# Substitutions in a minibinder against AF_1218

Our target was the uncharacterized protein AF_1218 from Archaeoglobus fulgidus.

Target sequence: MNGEVESRLRKYLERDKNGLRRELLRVLLEGKKFTTSEIHDILSRRGYSISPRGVSAMVGLISARLGILKTELGEKNRYYLKSEYADLVRKIVEEFE

Starting binder sequence: SPTQILADLFEDDKANLTDEEEMIVIKLIETLLRMNKKGESLTFEEVYNILAKKKGRLAELFKKRAQ

Modelled complex:
């Protein structure tokens, strides 16, 4: 249940050597729906070196391995945290700060 | 898993991947994710061999992180 997602989330962040994974999750915690282009712009402004295609790959990995994202379909897909995991994600991200 | 190792590699700013190397890694991740949705996967050796055929440096970086 939430314990399995919590374990996977901790493992995901334990491997975050440069803070990029933490920062991506912080962006999603703002409670807004984002395109990958918007996420890339934010991360770039915050000093993270990652390509737009790299951002898409990260979002895909988070969705596939953690199961914490929803996708709103449209001309450009938008991504956001599932409401039931927002508090958990916030808690765990704060532990790695 | 081979997918996680590839993710660690392209996200690591100290790996100093060229644009071509990054594209190879990212495209391979995309392929592995599509395969996983179909219940399919590649072994470490299969991923290593794919990388070695494209760029030997990538194969060695991948192998080092798998150990």
């Amino acid at each position: 249940m939430n314990g399995e997602v919590e374990s996977r989330l901790r493992k995901y962040l334990e491997r975050d050597k440069n803070g990029l994974r933490r920062e991506l999750l912080r962006v999603l915690l703002e409670g807004k729906k984002f395109t990958t282009s918007e996420i890339h712009d934010i991360l770039s402004r915050r000093g993270y070196s990652i390509s737009p295609r790299g951002v898409s790959a990260m979002v895909g990995l988070i969705s596939a391995r953690l199961g914490i994202l929803k996708t709103e379909l449209g001309e450009k897909n938008r991504y956001y945290l599932k409401s039931e995991y927002a508090d958990l994600v916030r808690k765990i991200v704060e532990e790695f700060e | 898993s081979p997918t996680q190792i590839l993710a660690d590699l392209f996200e690591d700013d100290k790996a100093n991947l060229t644009d071509e190397e990054e594209m190879i890694v990212i495209k391979l991740i995309e392929t592995l994710l599509r395969m996983n949705k179909k219940g399919e996967s590649l072994t470490f050796e299969e991923v290593y061999n794919i990388l070695a055929k494209k760029k030997g440096r990538l194969a060695e970086l991948f192998k080092k992180r798998a150990q």

The structures and binding effects that follow, however plausible, were all computed rather than measured.

## 1. Q4D

We began in the binder's first helix with Q4D. The starting design had no reliable pose, so Q4 had no contacts we could trust.

All told, the Q4D variant was predicted to bind far more strongly, and it became the parent sequence, the design on which further substitutions were made. D4 packed against target R65 and formed a salt bridge with it. That charge pair probably helped anchor the helix.

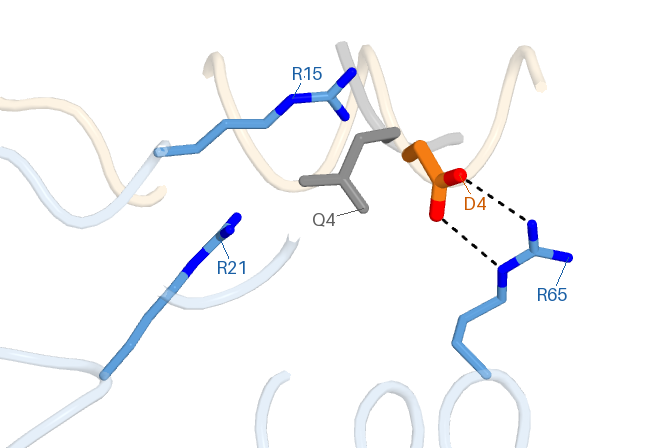
Q4D, with the old side chain in gray, the new one in orange, and target R15, R21 and R65 in blue. Here and below, any dashes link polar atoms that lie close in one sampled model; a bond that most other predictions lack is treated as absent in the text.

## 2. E22S

Over in the second helix, E22S shortened a glutamate that just grazed target S51.

When E22S was modeled, the complex was destabilized, and we kept the parent sequence. S22 had no lasting contact. Elsewhere, binder I26 gained target G54, while binder A7 lost target L61. Serine may have lacked the reach or charge this spot favored.

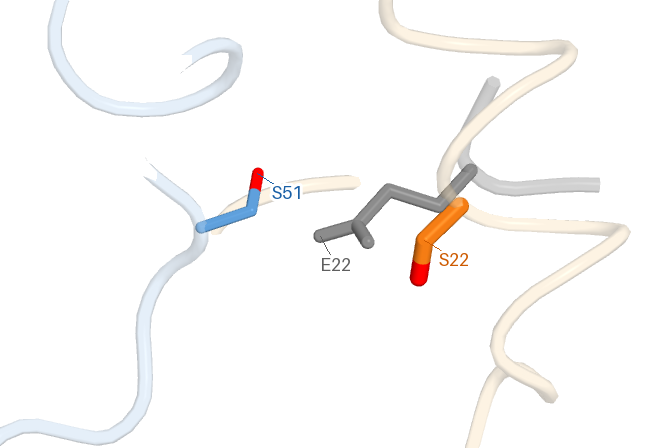
E22S beside target S51.

## 3. E11F

E11F put an aromatic ring in the first helix. E11 had a salt bridge to target R21, a backbone hydrogen bond to target N18, and packing against target M58.

Judged against the parent sequence, E11F greatly diminished predicted binding and was dropped. No dependable pose remained, plausibly because phenylalanine could not pair with the arginine.

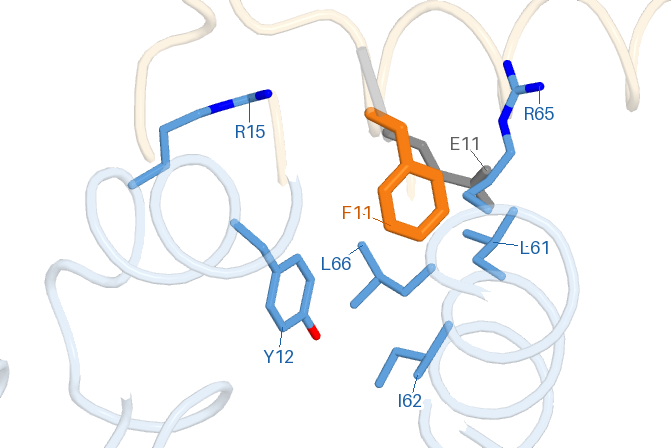
E11F, with the old binder overlaid on the new pose, and target residues including R15, L61 and R65.

## 4. E22Q+I26E

This round changed two second-helix residues. E22 had brushed target S51, and I26 had rested against target R53.

Here we had a binder that fell far short of the parent sequence in predicted binding, so neither substitution was kept. It could not be placed with confidence, leaving no contacts to tell us which change was responsible.

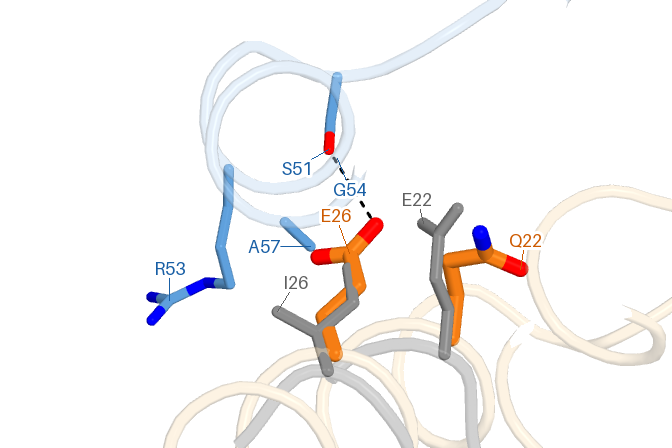
E22Q+I26E with target S51, R53, G54 and A57.

## 5. I26N

Next, I26N put a small amide in place of the isoleucine lying against target R53.

Our summary for I26N was a predicted setback, and the parent sequence stayed. N26 still touched R53, but the binder shifted. Among other changes, its S1 gained a hydrogen bond to target R65, its D8 lost a salt bridge to target R15, and its F10 left target M58. The cost may thus have been spread across the interface.

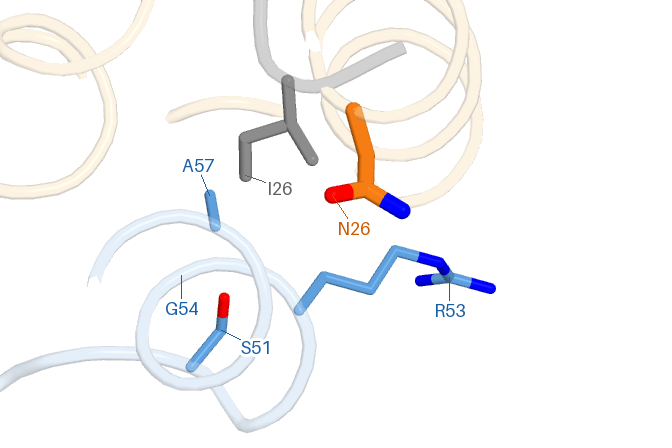
I26N with target S51, R53, G54 and A57.

## 6. E30I

Farther along the second helix, E30I replaced a glutamate that formed a salt bridge with target R53.

All told, this variant was predicted to bind far more weakly, and it was set aside. It had no convincing pose, suggesting that this parent sequence relied on E30 as a charged partner for R53.

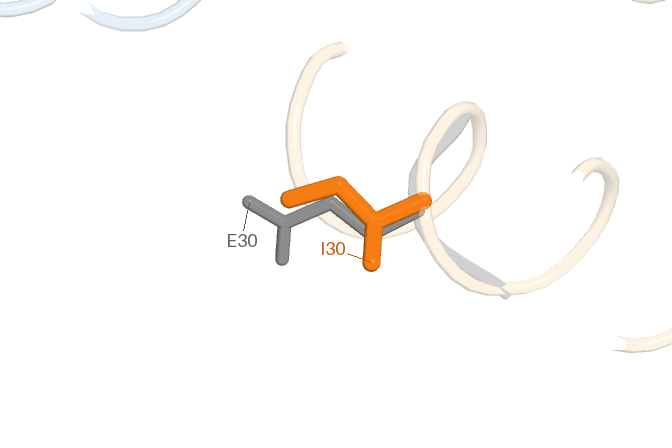
E30I, with the old binder overlaid on the new pose and no target residue near enough to draw.

## 7. A7M+N16G

A7M enlarged a first-helix alanine that touched target L61, while N16G changed a loop residue with no regular target partner.

When the pair was modeled, the complex was severely destabilized, and we kept neither. The pose became uncertain. Methionine may have crowded the interface, or glycine may have loosened the loop, but we could not separate the two.

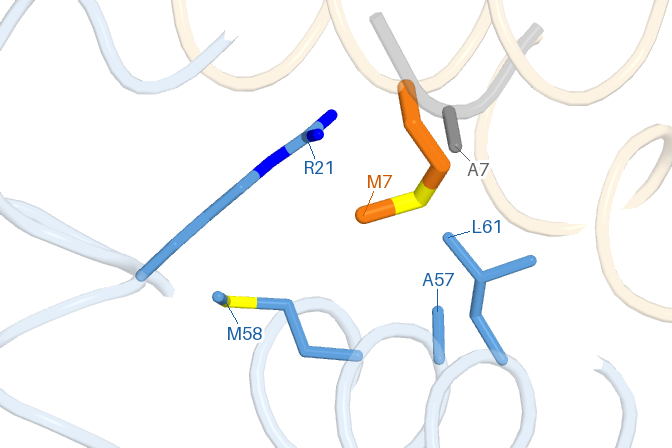
A7M with target R21, A57, M58 and L61.

## 8. D8Y+I26S

This round altered both helices. D8 had packed against target R15 and formed salt bridges with both R15 and R21, while I26 had leaned on target R53.

Judged against the parent sequence, D8Y+I26S diminished predicted binding and went no further. Y8 only skimmed R15, though S26 still met R53. New salt bridges joined binder E11 to target R65 and binder D12 to target R15, but E11 lost target M58. Losing D8's two charge pairs was a likely cost, although S26 may have contributed.

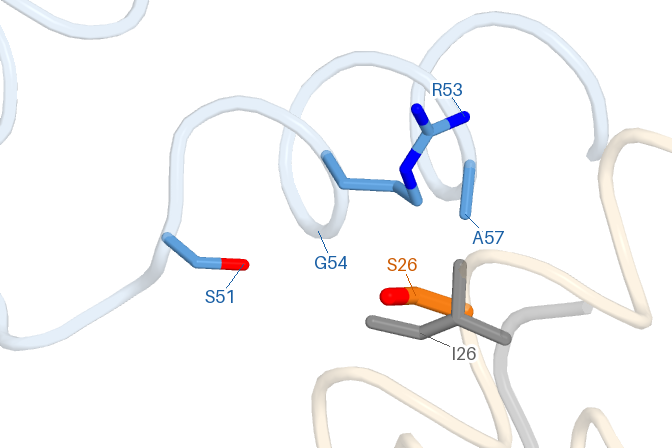
I26S with target S51, R53, G54 and A57.

## 9. E22H+I29Y

Now two rings entered the second helix. E22 had lightly touched target S51, and I29 had packed against target L61.

Here was a binder that greatly underperformed the parent sequence in predicted binding, and it was discarded. No trustworthy pose emerged. Tyrosine might have been too bulky beside L61, but the binder had also lost an acid.

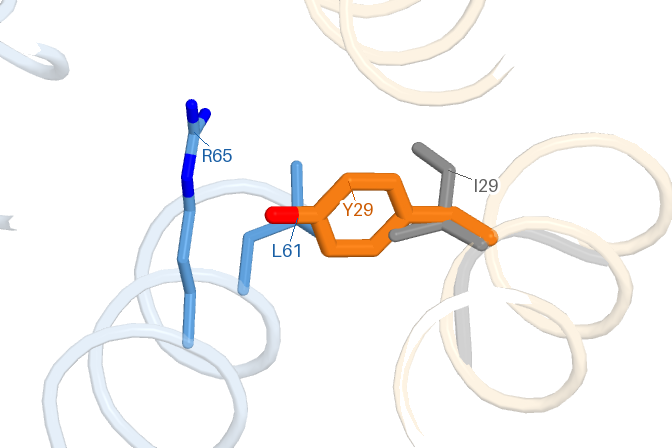
I29Y, with the old binder overlaid on the new pose, and target L61 and R65.

## 10. E11K

E11K reversed the charge of the first-helix glutamate that paired with target R21 and contacted target N18 and M58.

The verdict on E11K was a large predicted setback, leaving the parent sequence unchanged. The binder found no clear placement. Repulsion between lysine and R21 was a reasonable explanation.

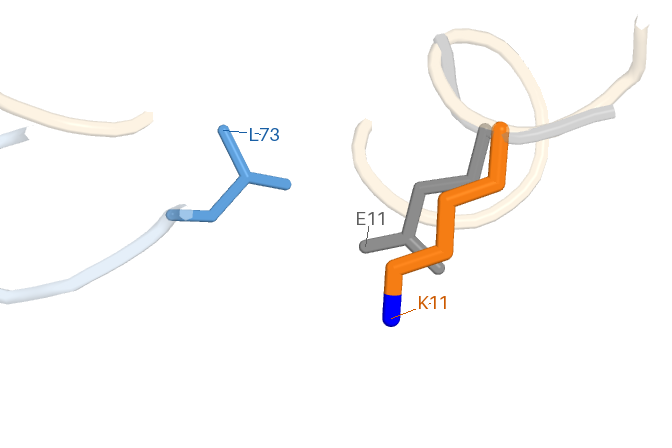
E11K, with the old binder overlaid on the new pose, and target L73.

## 11. F10W

Next door, F10W enlarged a ring that lay across target I50, G54, A57 and M58.

All told, the F10W variant was expected to bind much more weakly, and it was rejected. With no reliable pose, we could only infer that tryptophan was too large to sit against this stretch of target helix.

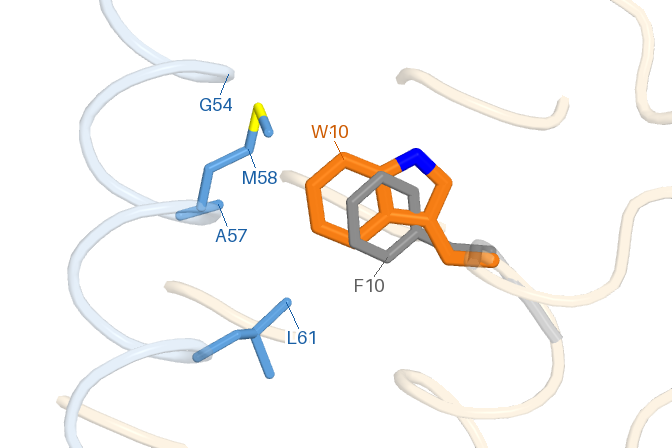
F10W, with the old binder overlaid on the new pose, and target G54, A57, M58 and L61.

## 12. M23A

Back in the second helix, M23A trimmed a methionine that packed against target R53.

When M23A was modeled, the complex was stabilized, giving us a new parent sequence. A23 hardly reached R53, but binder E22 gained a hydrogen bond to target S51, and target L61 now met binder F10 instead of A7. Removing bulk may have let the neighbors settle more favorably.

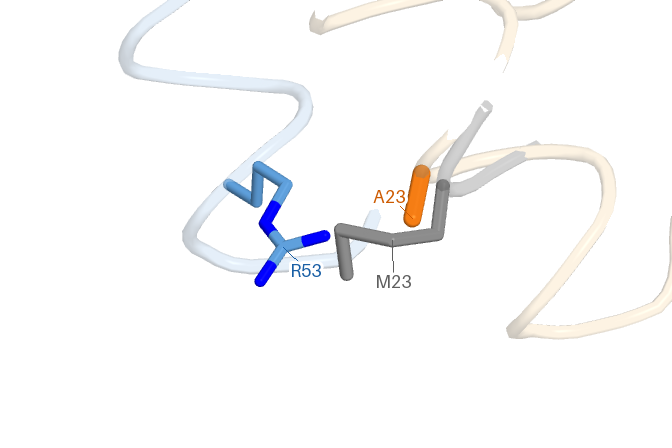
M23A beside target R53.

## 13. F10I+I26E

F10I shrank the side chain covering target G54, A57, M58 and L61. I26E put an acid where isoleucine had touched target R53 and A57.

Judged against the parent sequence, the pair improved predicted binding, and both were carried forward. I10 kept G54 and A57, while E26 formed a salt bridge with R53 and a hydrogen bond to target S56. Elsewhere, binder D13 reached target S49, and binder I29 lost L61.

The new polar contacts plausibly helped, though neither substitution was tested alone. Recall that I26E had fared poorly in round 4, with a different companion and parent sequence.

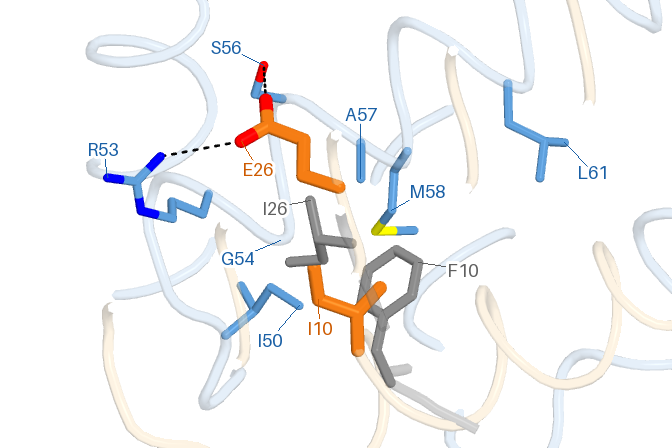
F10I+I26E with target residues including R53, G54, S56 and A57.

## 14. D13P+E30F

D13P placed proline in the binder's loop, where aspartate touched target S49. E30F replaced a second-helix glutamate that by now had no persistent target contact.

This time we had a binder that outperformed the parent sequence in predicted binding and took its place. P13 kept the S49 contact, and F30 lay against target A57 and G60, small residues that could leave room for a ring. Either that packing or a stiffer loop may have helped. Unlike in round 6, binder E26 now paired with target R53, which perhaps freed position 30.

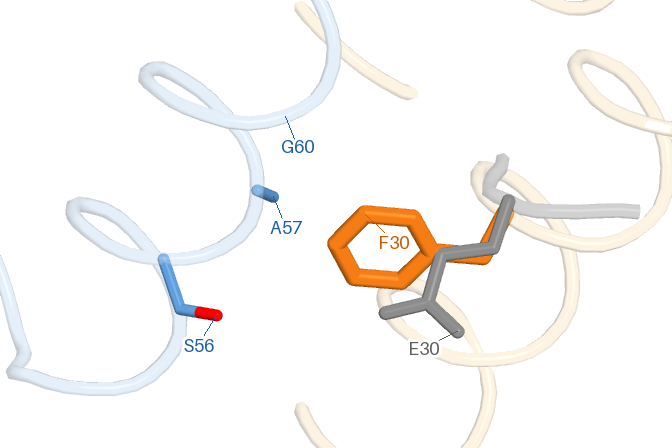
E30F with target S56, A57 and G60.

## 15. I10N

I10N made a first-helix position polar, where isoleucine had packed against target G54 and A57.

In summary, I10N was predicted to be about neutral, so I10 stayed. N10 lost A57 but still touched G54 and hydrogen-bonded to its backbone. Binder E11 also regained its backbone hydrogen bond to target N18. These bonds may have offset the lost packing.

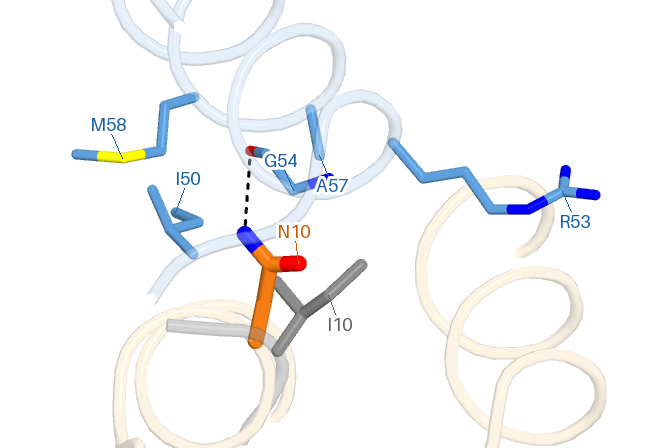
I10N with target I50, R53, G54, A57 and M58.

## 16. E22H

E22H now came alone, replacing the second-helix glutamate that hydrogen-bonded to target S51 and lay against target R53.

All told, the E22H variant was predicted to bind more weakly, and we retained E22. Histidine kept the hydrogen bond and packed against both residues, so the contacts did not explain the decline. Losing negative charge near R53 was one possibility.

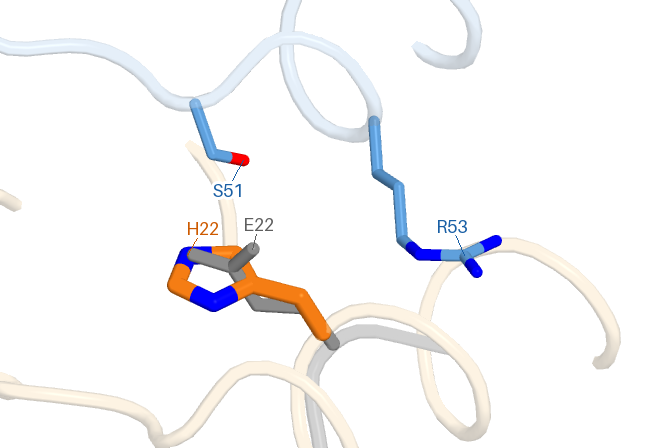
E22H with target S51 and R53.

## 17. E11L+P13T

E11L replaced the glutamate that paired with target R21 and packed against target L20 and M58. P13T changed the loop proline beside target S49.

When these were modeled, the complex was destabilized, and the parent sequence stood. L11 kept the packing and added target I50 and G54, but the salt bridge was gone. T13 still met S49, while binder F30 lost target G60. The missing charge probably mattered, though the loop change could have too.

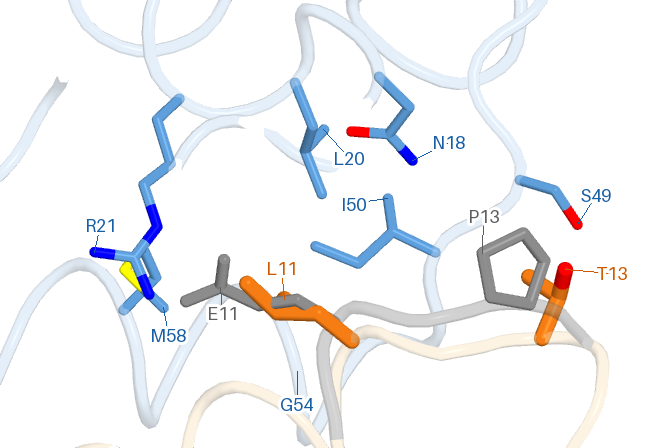
E11L+P13T with target residues including L20, R21, S49 and M58.

## 18. D4Y+E26N

This round removed an acid from each helix. D4 had paired with target R65 and touched target R15, while E26 had paired with target R53 and hydrogen-bonded to target S56.

Judged against the parent sequence, D4Y+E26N sharply diminished predicted binding and was dropped. Y4 packed against target L61 and R65, and N26 touched R53 and hydrogen-bonded to its backbone. Binder S1 also lost its hydrogen bond to R65. The new contacts apparently could not replace the two salt bridges.

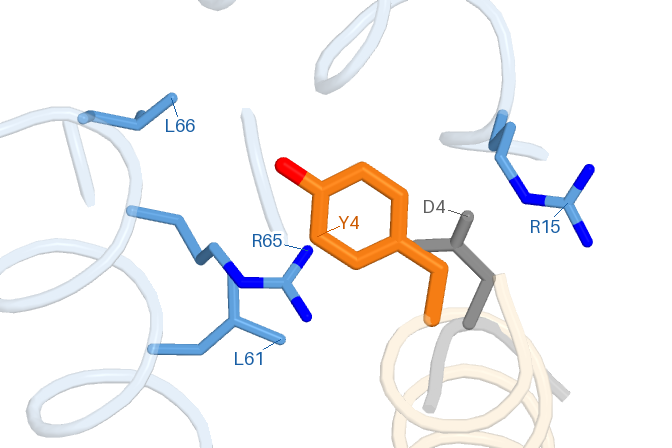
D4Y with target R15, L61, R65 and L66.

## 19. E11M

E11M put a flexible, uncharged side chain in place of the glutamate contacting target L20, R21 and M58.

Our summary for E11M was a predicted setback, so glutamate remained. M11 packed against target L20, I50 and M58 but made no salt bridge. As with every replacement here, the likeliest cost was leaving R21 without this acidic partner.

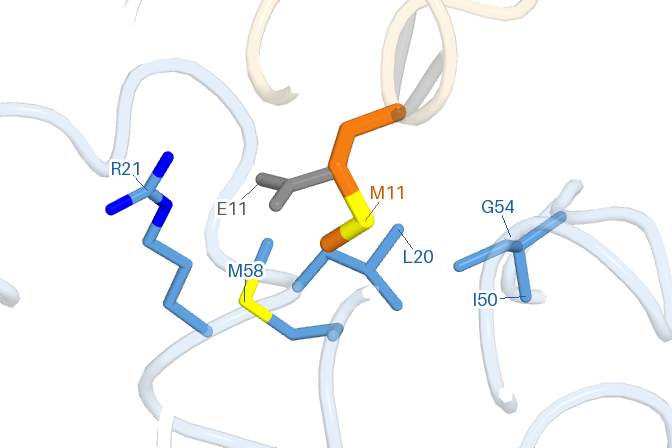
E11M with target L20, R21, I50, G54 and M58.

## What the predictions favored

The best design came from round 14 and carried Q4D+F10I+D13P+M23A+I26E+E30F. It had a confidently modeled interface and was predicted to bind far better than the start.

Final binder sequence: SPTDILADLIEDPKANLTDEEEAIVEKLIFTLLRMNKKGESLTFEEVYNILAKKKGRLAELFKKRAQ

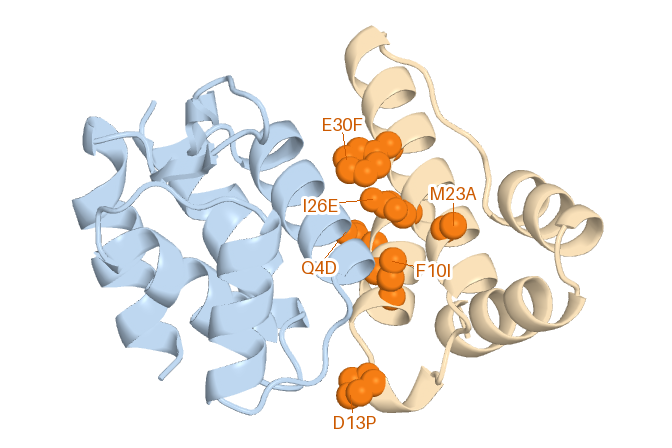
The whole final complex, with the target in pale blue, the binder in pale orange, and side chains that differ from the start as orange spheres.

So what did this target want? Above all, the predictions favored acids facing its arginines. Binder D4 paired with target R65, D8 with target R15 and R21, E11 with target R21, and both D19 and E26 with target R53. Binder E22 added a hydrogen bond to target S51.

Around those charges, they favored side chains sized to the target's surface. Binder position 10 accepted isoleucine or asparagine against target G54, and position 23 did better with alanine than methionine. Binder F30 covered target A57 and G60, L33 met target L61 and A64, and P13 touched target S49, although F30 and P13 were only introduced together.

The predictions argued against tryptophan at binder position 10, positive charge at 11, and serine or histidine at 22. Most consistently, they disfavored giving up an acid that was holding a salt bridge, even when its replacement offered more packing.